# A minibinder on the helix and loops of a Roadblock domain

A glycine, with no side chain to cover its backbone, sits in the helix running through this site, flanked by hydrophobic and charged residues. The target is a Roadblock/LAMTOR2 domain-containing protein from Nitrososphaera, possibly just one domain of it.

Target sequence: MKYDQLCAELAGLEESIVATFVLSDKVAGMHVKMNVPKIKEEDAQLLADQTATVIGITRTNERLFGKVGFLLVHHEFVDGIFFPVDDDITVLIGLVQPYDQAKVVEKVCKKIGSAFPQ

Starting binder, 65 residues: MTEEQKALIRERRRARKTVRAIKRLLKRPMEPETRRFLEQLLKQFKEIAATAQEKLEEVEAEIRS

Modelled complex:
């Protein structure tokens, strides 16, 4: 996929990162580390549609609070951090505890800034 | 194009993308309560897109006057 290399680079930023995605109206890039179960294509498309919906909801508040920086969703086994890059693309980082949230966010934002210059 | 026009075009586009995403979700089997919730969201984002379009038409008419 177009962004598979970027996803691999994002996954390499921290040992705690187990999977990475570039999401648009579909999965545009993906990297899953060894020993992590691969995601079926149907589940990947569901993830892209759910992500687009949640990001769409949060953006309705941009006039009050400014741009969405990131969303963190804490699950029992995996955390997801969603970085809306632009109107079309969201980067999703899958993480396992323990990790340093501030450190991960900083590294990922820097990498995104290099990969999607404005 | 004015900054107001650019913002309205962006808002319309974003709302329409969210509409499409919700429509794709609604094609899947789901519990009736979840379906009802998504249908309500779909209606809301359709209204956001329509309002942005109406405002765009008003701004464009004012520029031509």
């Amino acid at each position: 996929m177009k962004y598979d290399q970027l996803c691999a680079e994002l996954a390499g930023l921290e040992e705690s990162i187990v999977a990475t995605f570039v999401l648009s109206d579909k999965v545009a890039g993906m990297h899953v580390k060894m020993n992590v179960p691969k995601i079926k294509e149907e589940d990947a498309q569901l993830l892209a549609d759910q992500t687009a919906t949640v990001i769409g909801i949060t953006r309705t508040n941009e006039r009050l609070f400014g741009k969405v920086g990131f969303l963190l969703v804490h699950h029992e086994f995996v955390d997801g951090i969603f970085f809306p890059v632009d109107d079309d693309i969201t980067v999703l980082i899958g993480l396992v505890q323990p990790y340093d949230q501030a450190k991960v966010v900083e590294k990922v934002c820097k990498k995104i800034g290099s990969a999607f210059p404005q | 194009m004015t900054e107001e026009q650019k913002a309205l075009i962006r808002e319309r586009r974003r709302a329409r993308k969210t509409v499409r995403a919700i429509k794709r979700l609604l094609k899947r089997p789901m519990e009736p309560e979840t379906r009802r919730f998504l249908e309500q969201l779909l209606k809301q984002f359709k209204e956001i897109a329509a309002t942005a379009q109406e405002k765009l038409e008003e701004v464009e008419a004012e520029i031509r006057s």

All structures and effects come from comparing computer-predicted interfaces, and none was measured. Each trial makes replacements in the best design so far and is judged against it. Residues belong to the binder unless marked as the target's.

## Helix 1 and the acidic patches

Trial 1. What does A7W/R10S do?

Result: The pair is predicted to be harmful. In helix 1, A7 had no steady partner, while R10 formed a salt bridge with target D87. Serine cannot supply that charge, though the new complex is too uncertain to assign blame.

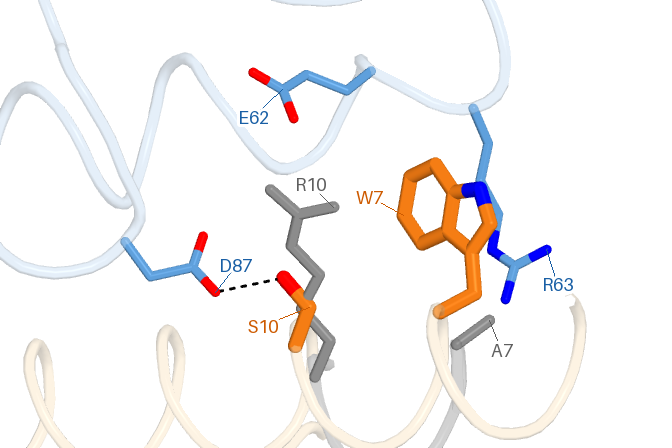
R10S and A7W near target E62, R63 and D87, with old side chains gray, new ones orange and target residues blue. These views use one predicted model apiece and draw its polar contacts as dashes; the discussion ignores those that don't recur across predictions.

Trial 2. How does R13F/A21N fare?

Result: The modelled interface deteriorates, leaving no reliable placement. Phenylalanine cannot keep R13's salt bridge with target D88, and asparagine may crowd the spot where A21 grazed target D49, A52 and T53.

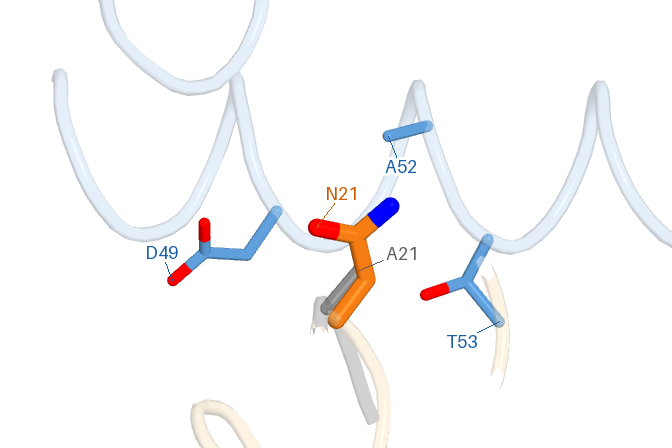
A21N with target D49, A52 and T53.

Trial 3. What follows from R14Q/A21E/I22G?

Result: Predicted binding diminishes sharply, and the binder's position is unresolved. R14 paired with target E62 and D87, and I22 rested on target T53. Losing those side chains, or placing glutamate near target D49, could each contribute.

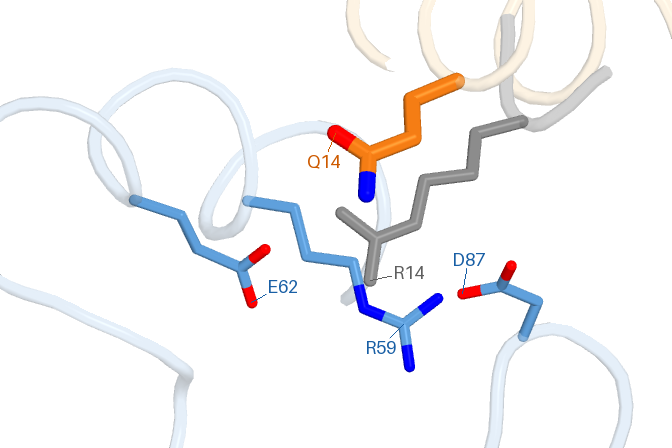
R14Q with target R59, E62 and D87.

Trial 4. What about R14K/R28W/F45S?

Result: These are predicted to be very harmful, with no dependable complex. Lysine keeps the charge at 14, but tryptophan cannot repeat loop residue R28's salt bridge with target E42. Serine removes the helix 2 ring that covered target G56, I57 and T60, plausibly a costly hydrophobic loss.

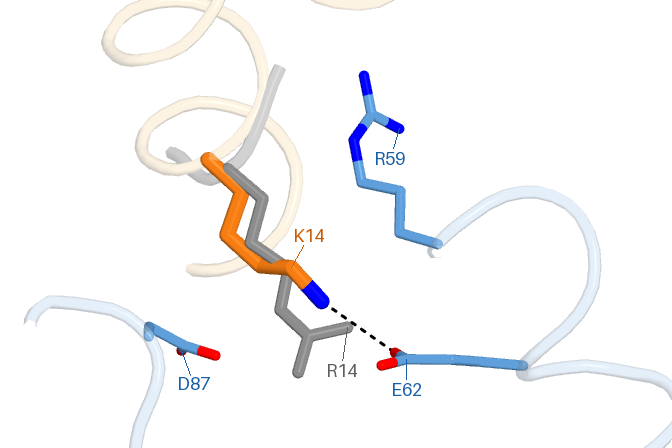
R14K with target R59, E62 and D87.

Trial 5. How does R14N/R28Y compare?

Result: The pair is predicted to be harmless, with no real gain, and is not kept. N14 gives up arginine's salt bridges and its like-charge approach to target R59, and hydrogen-bonds to the backbone of target G56. Y28 stays against target L46 and trades target E42 for a hydrogen bond to target D49. Gains and losses may cancel.

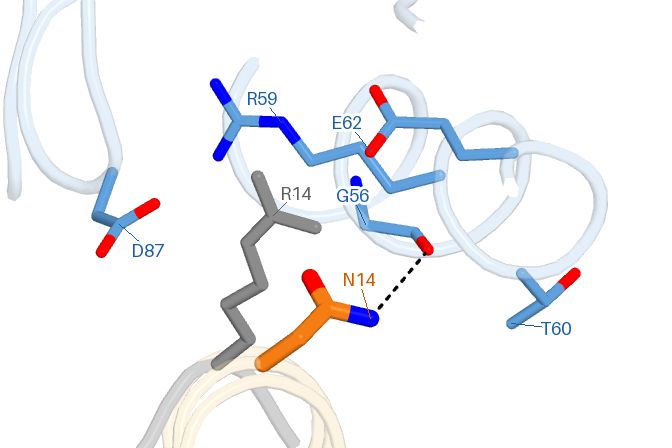
R14N with target G56, R59, T60, E62 and D87.

Trial 6. What is the effect of R10H/A21H?

Result: Binding is predicted to diminish, and the arrangement is uncertain. Mostly neutral histidine is probably a poor substitute for R10 beside target D87, and may be too bulky at 21.

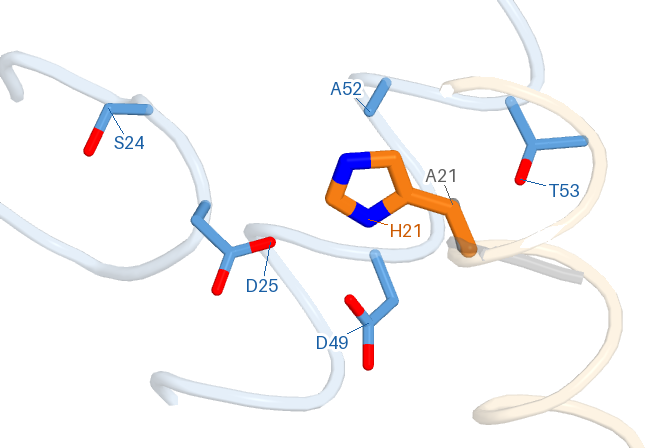
A21H with target S24, D25, D49, A52 and T53.

## The end of helix 1 and the loop

Trial 7. What does L25G/R28Y do?

Result: The modelled interface deteriorates badly, with no trustworthy placement. L25 lay against target D49 and Q50; glycine removes that packing and tends to loosen helices. Since trial 5 tolerated Y28, L25G is the likelier cause.

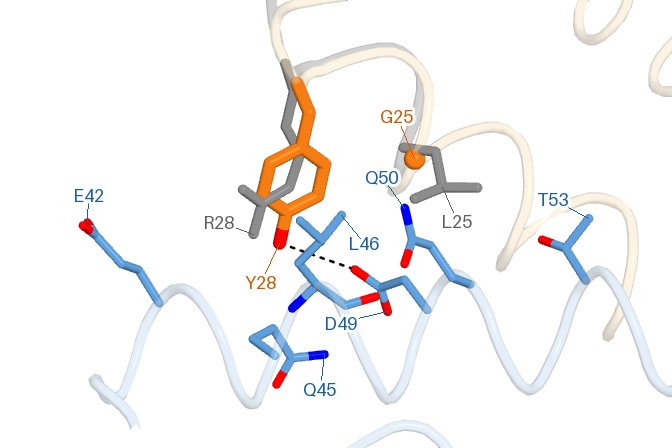
R28Y and L25G with target E42, L46, D49 and Q50.

Trial 8. How does R10K/R13K/R24P fare?

Result: The set is predicted to be harmful, and the complex is unresolved. The lysines preserve charge near target D87 and D88 with less reach. Proline cannot keep R24's salt bridge with target D49 and may distort helix 1.

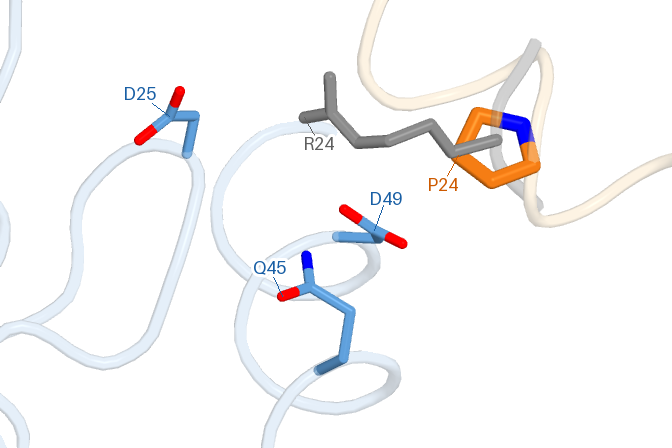
R24P with target D25, Q45 and D49.

Trial 9. And R10M/R13Q/R28L?

Result: Predicted binding diminishes, again without a reliable arrangement. These arginines paired with target D87, D88 and E42, so neutral replacements probably weaken the attraction to an acidic surface.

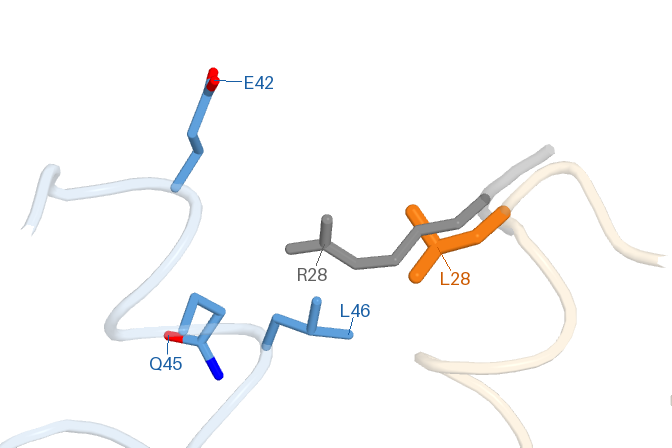
R28L with target E42, Q45 and L46.

## Along the target's central helix

Trial 10. What comes of A7W/R14N?

Result: The modelled interface improves greatly, and this becomes the best design so far. Where alanine had no steady contact, W7 lies against target E62 and R63. N14 again hydrogen-bonds to the target G56 backbone, replacing an arginine close to target R59. Meanwhile E4 pairs with target R63, and R10 with target E62. Neither replacement brought a gain with its earlier partner, so the combination may matter.

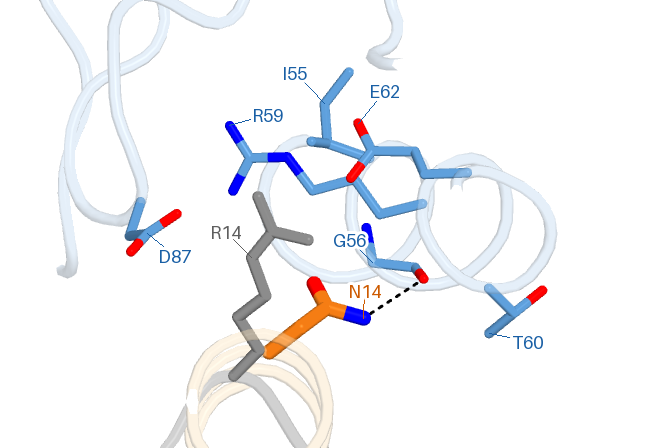
R14N with target G56, R59, E62 and D87.

Trial 11. What does R10S/R28Y do now?

Result: It is predicted to be harmful. R10 bridged to target E62 and D87, whereas S10 only brushes target R59. Y28 makes the same contacts as in trial 5, which points to the lost arginine.

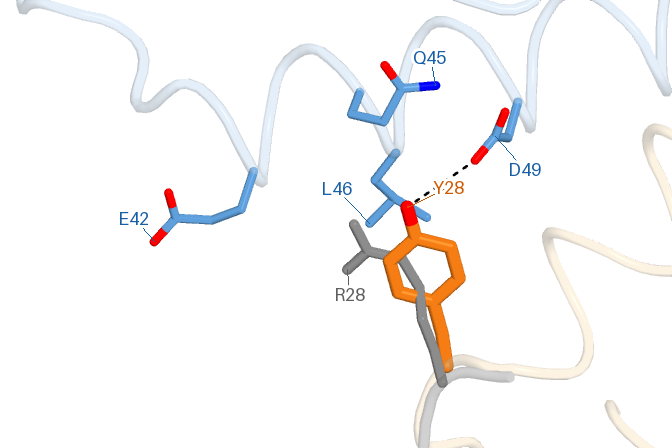
R28Y with target E42, Q45, L46 and D49.

Trial 12. How about L8M/E11M/L41Q?

Result: Binding is predicted to diminish greatly. M8, like L8, only skims target R63, but M11 loses E11's salt bridge to it. In helix 2, Q41 still meets target I57, though a polar amide probably suits that hydrophobic partner less than leucine does.

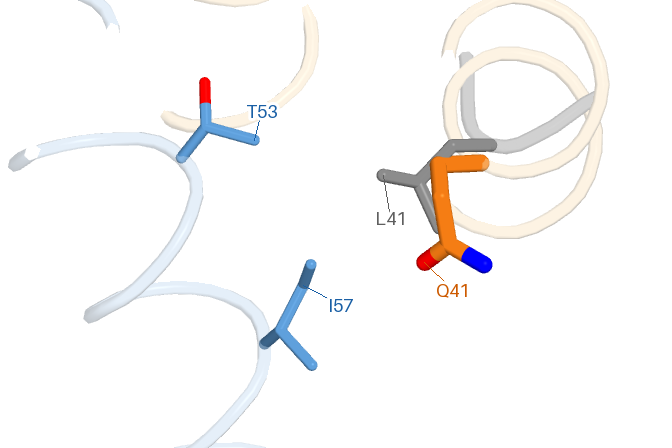
L41Q with target T53 and I57.

Trial 13. What follows from K17Q/R28Y/M30Q?

Result: The trio is predicted to be helpful and is carried forward. Q17 rests on target D88, giving up lysine's hydrogen bonds to the target D87 and D88 backbone but also its like-charge proximity to target R59. Y28 exchanges a backbone bond at target E42 for hydrogen bonds to target D49 and the target L46 backbone. Position 30, in the loop, has no steady contact either way. Individual contributions cannot be separated.

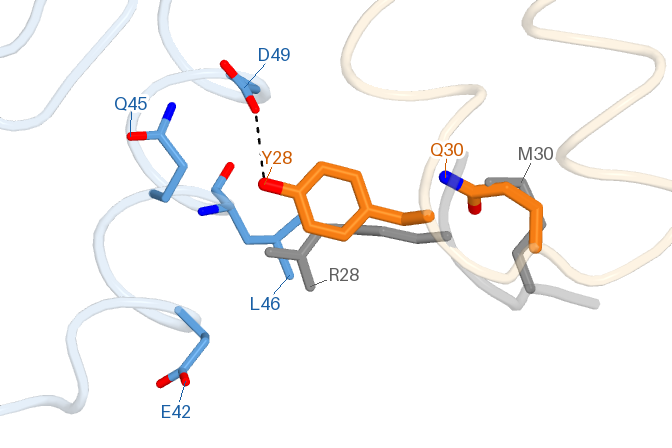
R28Y and M30Q with target E42, Q45, L46 and D49.

## The outer edges of the contact

Trial 14. What does W7A/R10Q do?

Result: The modelled interface deteriorates severely. Alanine loses the ring's packing on target E62 and R63, and glutamine loses R10's salt bridge with target E62. E4 also parts from target R63, suggesting that this whole end loosens.

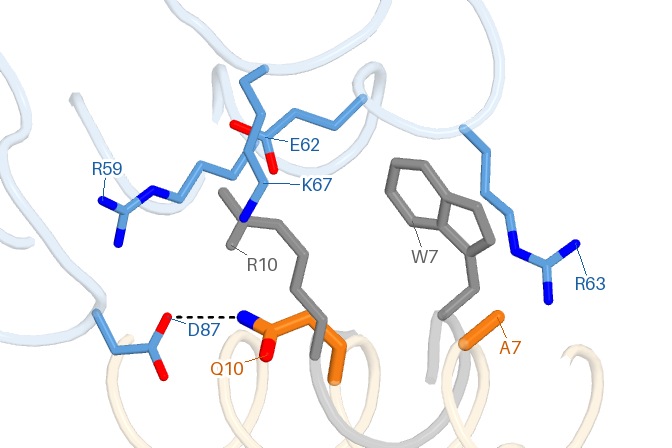
R10Q and W7A with target R59, E62, R63, K67 and D87.

Trial 15. How does R10K/Y28K fare?

Result: The pair is predicted to be very harmful. K10 finds no steady partner, and K28 only grazes target Q45, L46 and D49, losing tyrosine's packing and hydrogen bonds. Positive charge alone appears insufficient at either position.

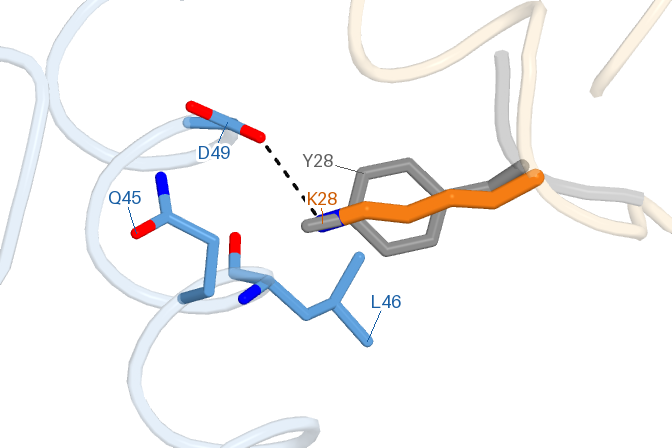
Y28K with target Q45, L46 and D49.

Trial 16. What about L8S/Q17L?

Result: This is predicted to boost binding, and both replacements are kept. L17 packs against target D87 as well as D88, and leucine's preference for helices may also help. S8, like L8, hardly meets target R63, so position 17 is the likelier source, though it is not tested alone.

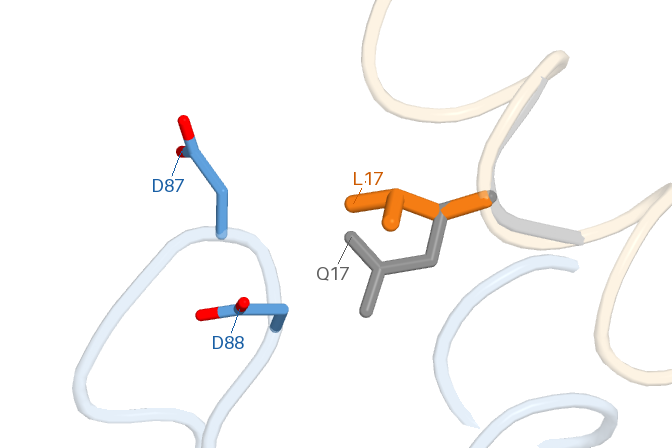
Q17L with target D87 and D88.

Trial 17. What is the effect of E4L/R24Y?

Result: Predicted binding diminishes steeply, and the placement becomes unreliable. E4 paired with target R63 and R24 with target D49, at opposite ends of helix 1. Neither neutral replacement can form a salt bridge.

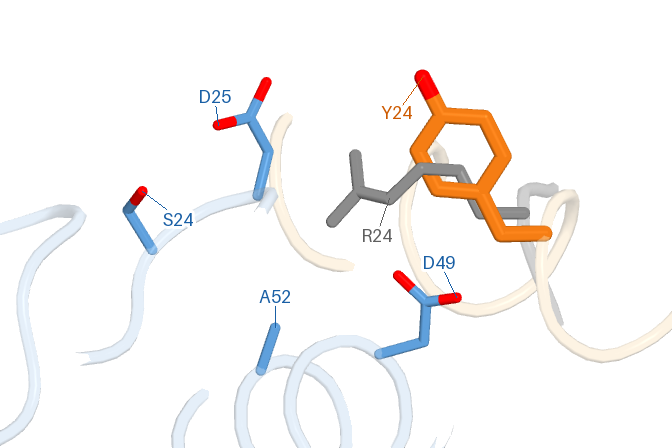
R24Y with target S24, D25, D49 and A52.

Trial 18. How does E11S/L17I/L41N compare?

Result: The modelled interface deteriorates greatly. I17 keeps leucine's contacts, but S11 loses the salt bridge with target R63 and N41 nearly leaves target I57. As in trial 12, positions 11 and 41 change together, so either could be responsible.

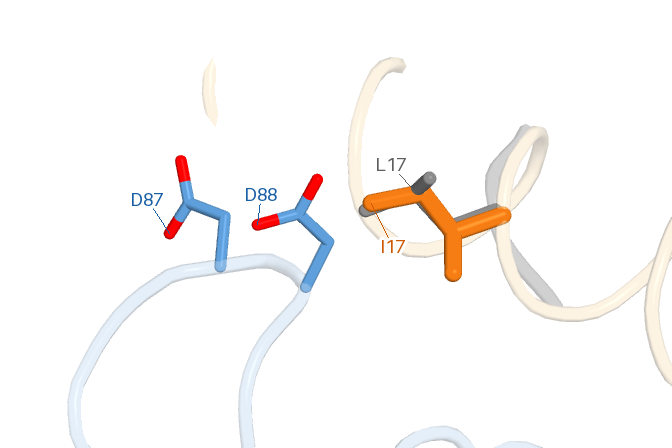
L17I with target D87 and D88.

## The whole interface

The best design overall comes from trial 16 and carries A7W/L8S/R14N/K17L/R28Y/M30Q. Its interface is confidently modelled and predicted to be far better than the starting one.

Final binder: MTEEQKWSIRERRNARLTVRAIKRLLKYPQEPETRRFLEQLLKQFKEIAATAQEKLEEVEAEIRS

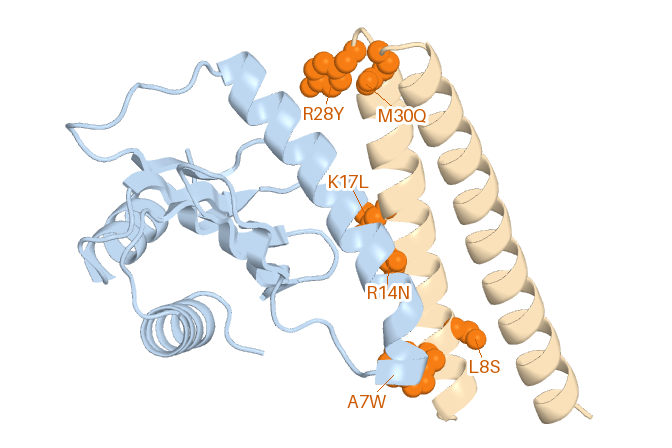
The final complex, with the target pale blue, the binder pale orange and side chains that differ from the start as orange spheres.

The predictions favor a helix with charges matched along its length: glutamates at 4 and 11 for target R63, and arginines at 10, 13 and 24 for target E62, D87/D88 and D49, respectively. Between them, they favor tryptophan at 7 against target E62 and R63, asparagine at 14 for the target G56 backbone, and leucine at 17 on the target's acidic loop. Small A21, hydrophobic L25 and loop residue Y28 cover the stretch from target L46 to T53, while L41 and F45 in helix 2 shield target I57.

The predictions argue against replacing R10, even with lysine, enlarging A21, putting glycine or proline in helix 1, or making 41 and 45 polar. Because every trial combines replacements, these preferences are inferences rather than isolated effects.